# Editing a minibinder against a bacterial DinB family protein

The target is a bacterial DinB family protein: MQRAAIAEARAFDSWQDYQAALKRAIAPLTAEQLQRRLLPGLRTPGEIAEHIVFGRALHLHRTLGEQAEELTLLLRWGDADDPPHTATEILQGLELTWRFITGCLMRGSSTEAIPEEEIPIMQTIWGLLDHDLPHAGELSLLLGVAGLPGVEI

The starting minibinder has 75 residues: MDFGAFELDREEVKRLIRELLDAVDRGEADEYIRRVGVEHNPSYYIRLQVIRKALNTDDPEEREAFKDFLLRFIQ

Computed backbone of the complex, before any changes:
Amino acid sequence: MQRAAIAEARAFDSWQDYQAALKRAIAPLTAEQLQRRLLPGLRTPGEIAEHIVFGRALHLHRTLGEQAEELTLLLRWGDADDPPHTATEILQGLELTWRFITGCLMRGSSTEAIPEEEIPIMQTIWGLLDHDLPHAGELSLLLGVAGLPGVEI
Amino acid sequence: MDFGAFELDREEVKRLIRELLDAVDRGEADEYIRRVGVEHNPSYYIRLQVIRKALNTDDPEEREAFKDFLLRFIQ
């Protein structure tokens, strides 16, 4: 139990640094930079960043149901006709989804043991964060191709 | 889940994580991560950096606890 709490604290601190690095990489991006098709066949930086926000929002909404109704507008980011979003909008999405992620993690950390009915939620949250990381790598590569700072932890 | 243009092989992920753990023990983690990012798959780059940072502690109890967590939950 104490060993598991120590491990989760290490993971949380590192994922929190990742969240900050992701935001720093996106914050200075103009609409032109976000929408630039840098490599044929790959998504633009904006499409990747929007996919990260959408993926978080989708899985949080499915997991938390009505408790995550605030995320419903982010679900539209998965629609084919949704217009491109600005860096400000992407950052707001990353911040909002992060609040729900940390809310789940803090709820679990308030006891010595995680109740069995909450274990699937915790697995979903860690899987959701794990889903981010390949996309953040793709984003960091494209920013490097553009001569911009990447996602630096 | 959709991993974009860079699809991941689960067995390769496990191998790279185990290699990273060995590199951390030798103080060579940064070189290993740079090599993976240059030679293999950029999609692993951020994942390995997040894992490396979580392992970056002077307390062996913390490091071993995260290793156990990692191998059980994050492949």

All structures and binding effects here are computed predictions, not laboratory measurements.

## The N-terminal loop and helix 4

Does G4N+F6Y+F69L raise affinity? No, predicted affinity falls, and the starting design remains the incumbent, the best so far. Binder N4 finds no lasting partner, and Y6 rests on target E138 as F6 did. On helix 4, L69 keeps target A7 but trades W126 for E8, perhaps because leucine lacks the ring's reach.

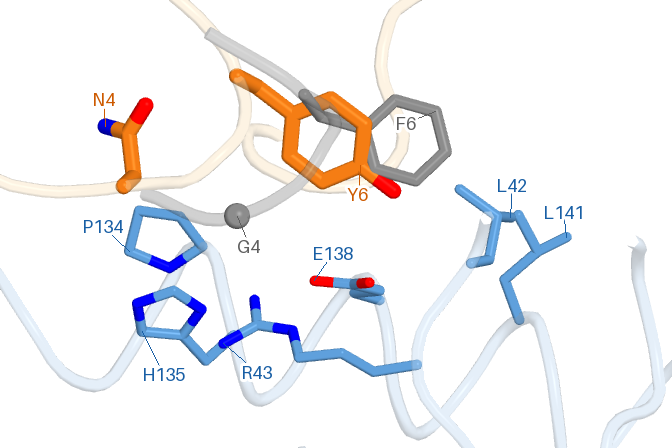
F6Y and G4N near target P134, H135 and E138, with old side chains gray, new ones orange and target residues blue. Only one of the repeated predictions is pictured each time, with dashes for its possible hydrogen bonds; the description keeps to bonds found in a majority of the models.

Is M1N+G4S+A65M predicted to bind more strongly? No, it appears to bind far more weakly. In the incumbent, M1 lies against target H59, G4 grazes H135, and A65 sits against R3 and I6. Methionine may crowd that last site, but the variant cannot be placed reliably, so the cause stays open.

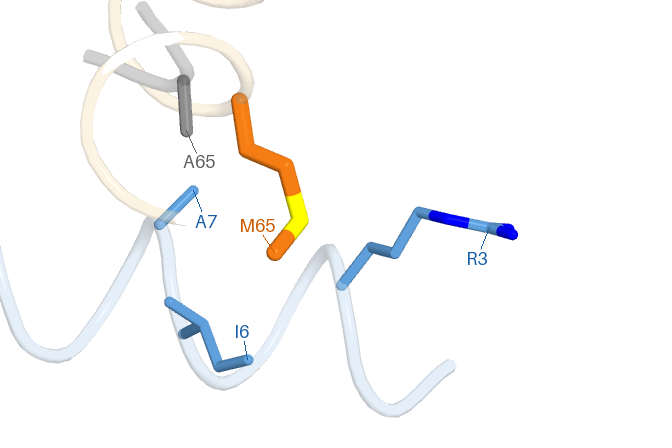
A65M beside target R3, I6 and A7.

## Helices 3 and 4

How should V50M+N56H+F66D compare with the incumbent? Binding is predicted to be impaired. On helix 3, M50 reaches target I153, while binder H56 loses a backbone hydrogen bond to target R10. Binder D66 exchanges packing on target A11 for a salt bridge to that arginine, but binder A54 and T57 lose contacts with it. The new charge pair may not repay those losses.

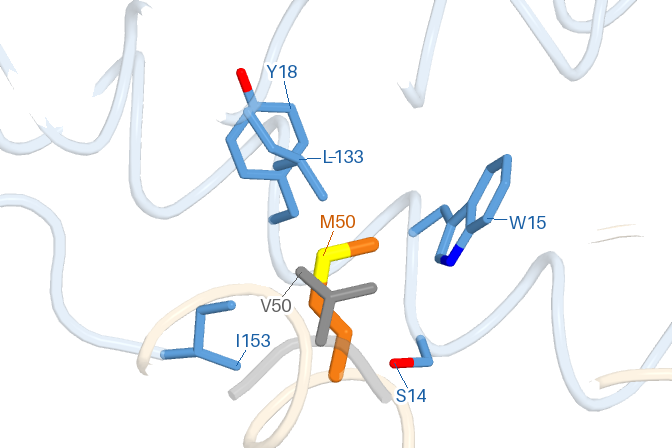
V50M among target S14, W15, Y18, L133 and I153.

Would skipping S43N+I46L mean missing a better binder? No, modelled binding declines. Binder N43 adds a hydrogen bond to the backbone of target E138, and L46 trades target G137 for L133 and I153. These helix 3 contacts look reasonable and do not explain the decline.

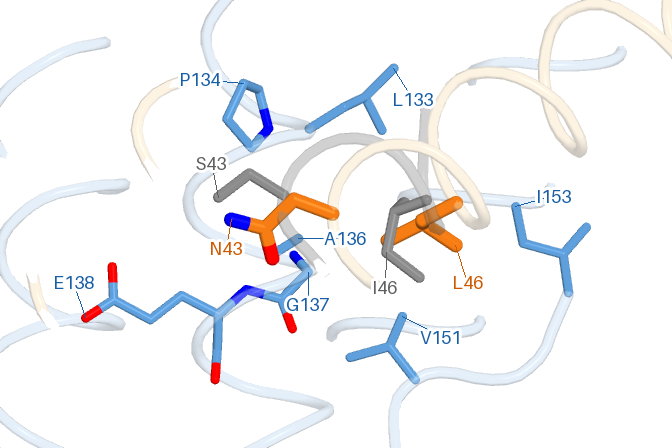
I46L and S43N with target L133, G137, E138 and I153.

Is V50I+F69W affinity-enhancing, affinity-reducing or neutral? It is predicted to enhance affinity and becomes the incumbent. Binder I50 keeps valine's contacts with target S14, W15, Y18 and L133 and extends to I153. Binder W69 keeps target A7 and W126 and adds E8 and A11. Both larger side chains plausibly bury more surface, though this round cannot divide the credit.

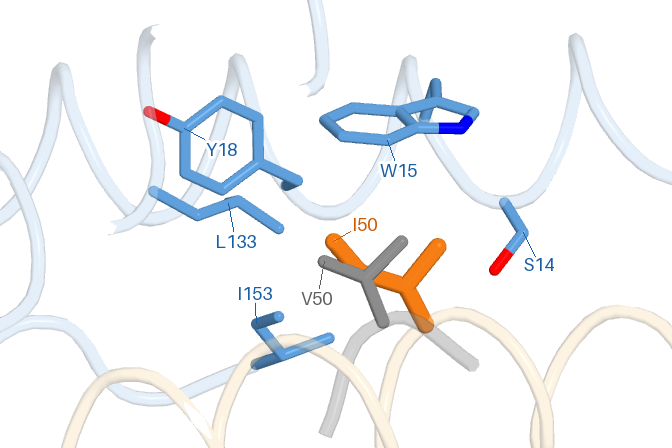
V50I among target S14, W15, Y18, L133 and I153.

What happens to binding with F73M? It improves in the prediction, and the edit carries forward. On helix 4, F73 packed against target W126, which M73 only brushes. Elsewhere, binder E7 gains target P134, and binder E64 loses a hydrogen bond to target R3. The contacts offer no clear reason for the gain.

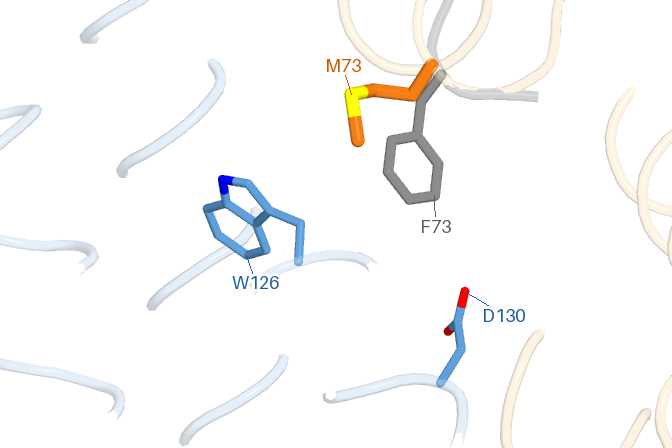
F73M near target W126 and D130.

Does A54G raise affinity? No, it lowers predicted affinity. At the end of helix 3, glycine preserves the backbone hydrogen bond to target R10 but loses alanine's packing against it. Binder S43 also loses a hydrogen bond to target L133. The missing methyl group, or glycine's tendency to loosen helices, could be responsible.

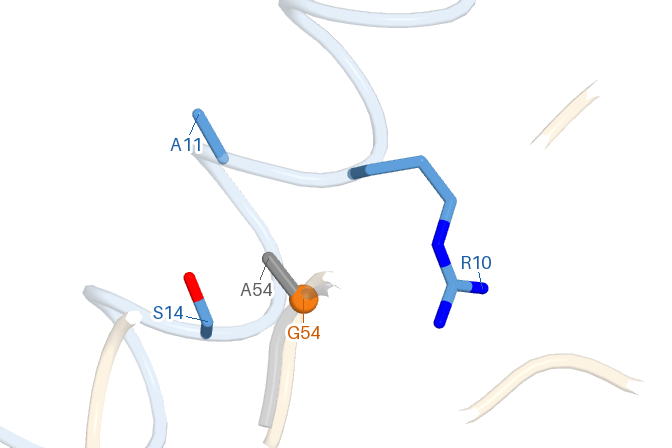
A54G beside target R10, A11 and S14.

Is D2S+R47L+W69F predicted to bind more strongly? Yes, it appears to, and all three edits join the incumbent. Binder S2 has no stable partner. Binder L47 gives up arginine's salt bridge to target D130 and lies against L129 and L133. Back as phenylalanine, binder position 69 keeps target A7 but leaves E8, A11 and W126 for I121, M122 and I125. Better hydrophobic matching is a plausible cause, though no edit is isolated.

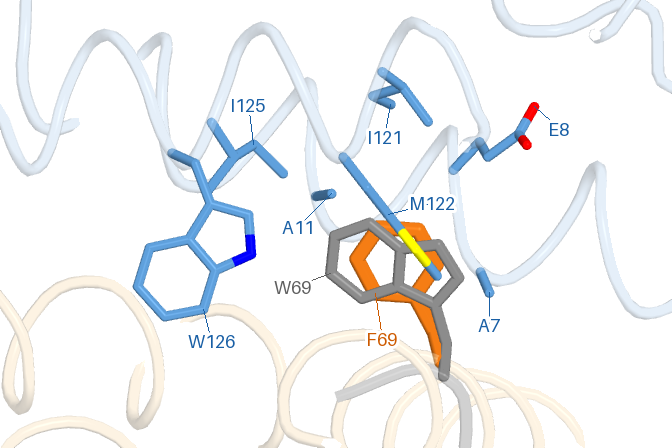
W69F with target A7, I121, M122, I125 and W126.

## The N-terminal loop and the helical face

What is the expected outcome of L8D+M73V? Binding is likely much impaired, and no reliable complex emerges. The incumbent's L8 nestles against target L129 and L133, while its M73 now covers target M122, I125 and W126. A charge among leucines and a shorter side chain at 73 could each be costly.

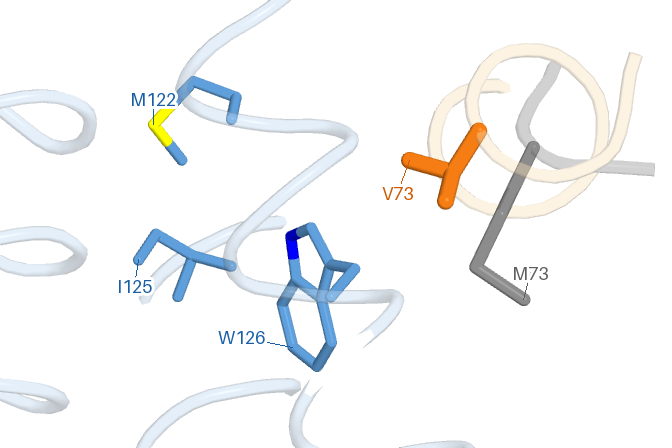
M73V beside target M122, I125 and W126.

Would passing over F6L+E61I+F69V cost us a better binder? No, predicted binding declines sharply. Binder L6 loses target P134 and L141, and binder I61 only skims target I6. Binder V69 retains just target A7. Replacing aromatic rings with smaller groups probably leaves hydrophobic surface uncovered.

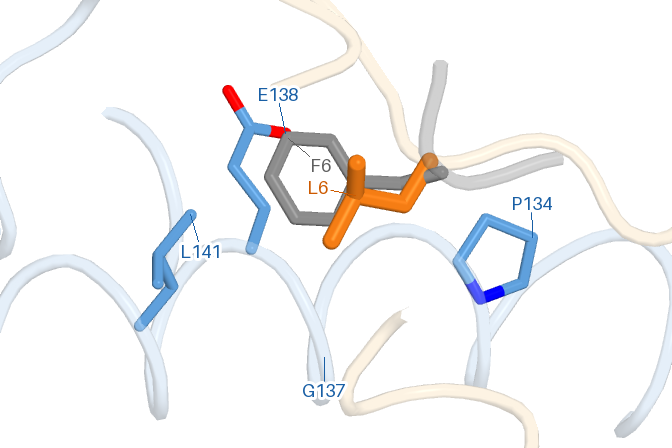
F6L against target P134, G137, E138 and L141.

Does S43Q enhance affinity, reduce it or leave it alone? It reduces computed affinity. The binder's serine hydrogen-bonds to the backbone of target L133, whereas glutamine merely grazes L133 and P134. A longer side chain seems poorly placed to make this close bond.

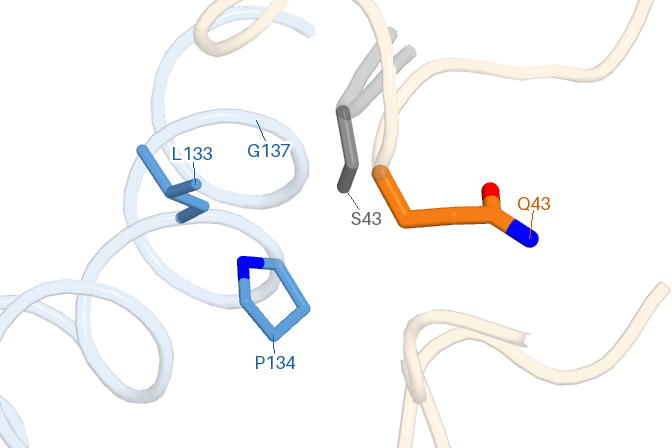
S43Q near target L133, P134 and G137.

What happens if we go with I50M+A54Q+M73Y? Predicted binding gets weaker. Binder M50 keeps isoleucine's partners, and Q54 adds hydrogen bonds to target R10 and D17. However, binder N56 loses its bond to target R10, and Y73 retains target W126 without M122 or I125. The extra hydrogen bonds apparently fail to compensate.

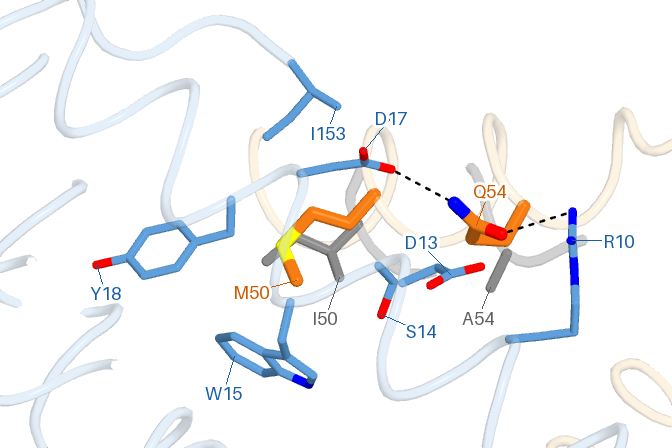
I50M and A54Q with target R10, S14, W15, D17 and Y18.

Does I46L+N56K bring a gain in affinity? No, predicted affinity drops steeply. Binder K56 preserves the backbone bond to target R10, though it brings a positive charge near that arginine. Binder L46 loses target Y18 and V151 while gaining I153. Both variants containing L46 lose, suggesting that isoleucine's shape fits better, although neither tests it alone.

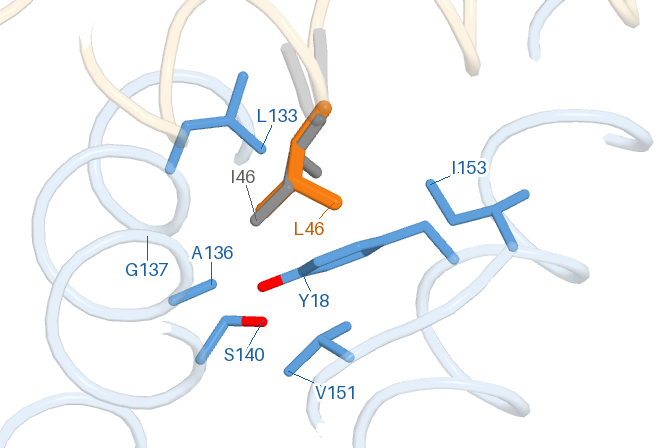
I46L among target Y18, A136, V151 and I153.

Is F6I+P42L+Q49L predicted to bind more tightly? No, it appears far weaker. Binder L42 adds target S140 and L141, but binder I6 keeps only a glancing contact with target P134, and L49 eases away from target I153. The lost ring at position 6 may again matter.

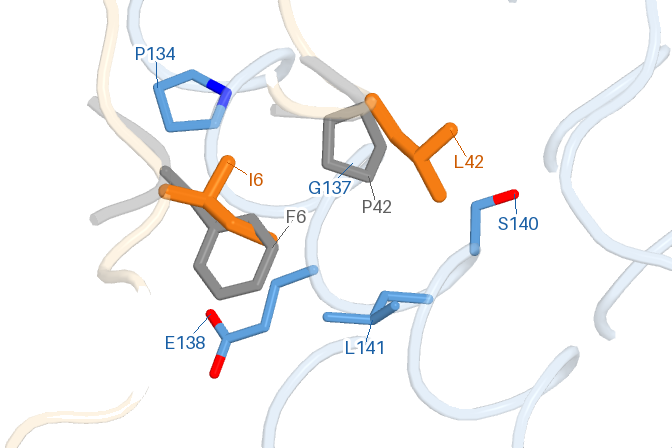
F6I and P42L near target P134, G137, S140 and L141.

## Around the target's N-terminal helix

How is F3Y+E64R expected to fare against the incumbent? Binding is likely impaired. Binder F3 had no consistent partner, and Y3 only brushes target R43 and E138. Binder R64 settles against target R3, where repulsion between positive charges may outweigh the added packing.

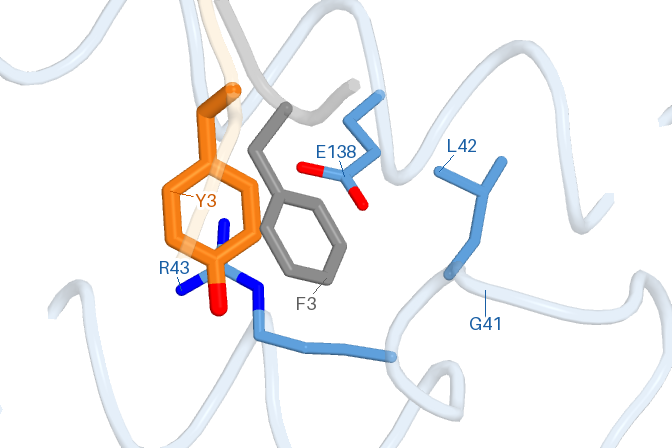
F3Y near target G41, L42, R43 and E138.

Would leaving out A54E+T57W mean missing a better binder? No, modelled binding is far poorer. Binder W57 rests on target R10 as threonine did, but binder E54 and N56 both lose their backbone bonds to it. The glutamate also approaches target D13 and D17, which probably repel it.

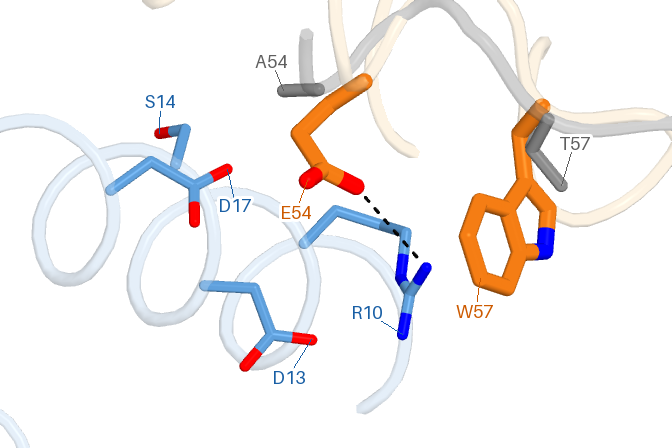
A54E and T57W with target R10, D13, S14 and D17.

Is E64Q+F69L enhancing, reducing or neutral for affinity? It is predicted to reduce affinity greatly. Binder Q64, like the glutamate before it, hardly meets target R3. Binder L69 keeps target A7 but loses I121, M122 and I125, making the missing ring the likelier cause.

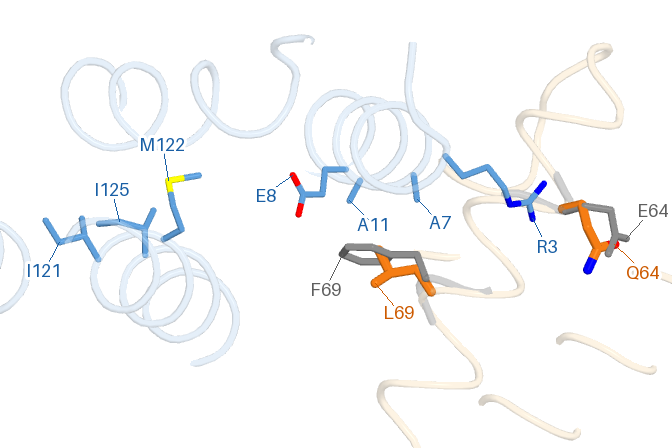
F69L and E64Q with target R3, A7, I121, M122 and I125.

## The binder's loops and helix 3

What happens to binding with M1W+S43M+T57E? It gets much weaker in the prediction, with no dependable bound arrangement. The incumbent's M1 has no steady partner, its S43 bonds to the backbone of target L133, and its T57 leans on target R10. Methionine cannot replace serine's hydroxyl, but this round cannot single out an edit.

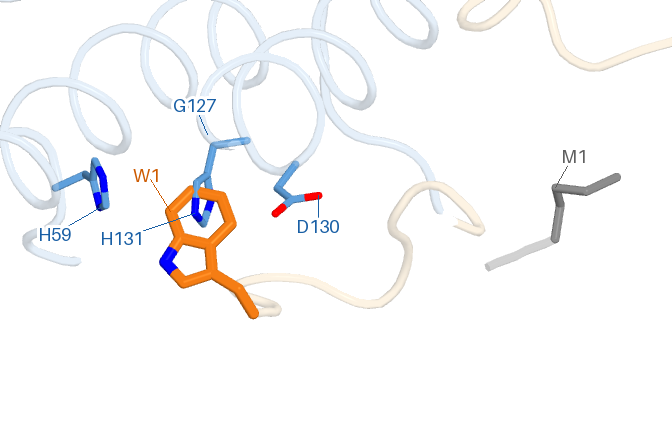
M1W, with the variant laid onto the incumbent's pose, near target H59, G127, D130 and H131.

## The whole interface

The best design carries D2S+R47L+V50I+F73M, with position 69 back at phenylalanine. Its complex is confidently modelled, and it is predicted to bind far better than the start.

Its sequence is: MSFGAFELDREEVKRLIRELLDAVDRGEADEYIRRVGVEHNPSYYILLQIIRKALNTDDPEEREAFKDFLLRMIQ

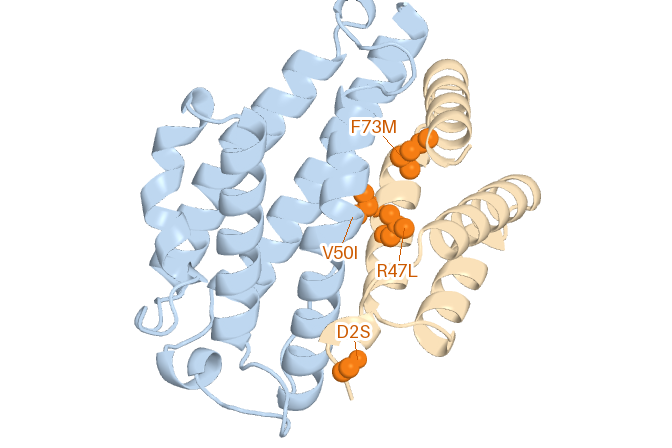
The final complex, with the target pale blue, the binder pale orange and side chains that differ from the start as orange spheres.

The predictions favor a hydrophobic face on binder helix 3: I46 against target Y18, A136 and V151, L47 against L129 and L133, and I50 against W15, Y18 and I153. On helix 4, they favor an aromatic ring at 69 and methionine at 73, covering target I121, M122, I125 and W126. In the binder's loop, F6 covers target P134 through L141, and L8 joins the leucine patch. Most of these preferences are inferred from combined edits; only F73M, A54G and S43Q are tested alone.

Small side chains are favored at close quarters: binder S43 bonds to the backbone of target L133, and A54 packs against target R10. Binder N56 and E62 also engage that arginine, while D68 pairs with target R3.

The predictions argue against removing the rings at binder positions 6 and 69, lengthening 43, replacing A54 or charging L8. They also disfavor variants that put like charges beside target R3, D13 or D17, even when those variants add packing.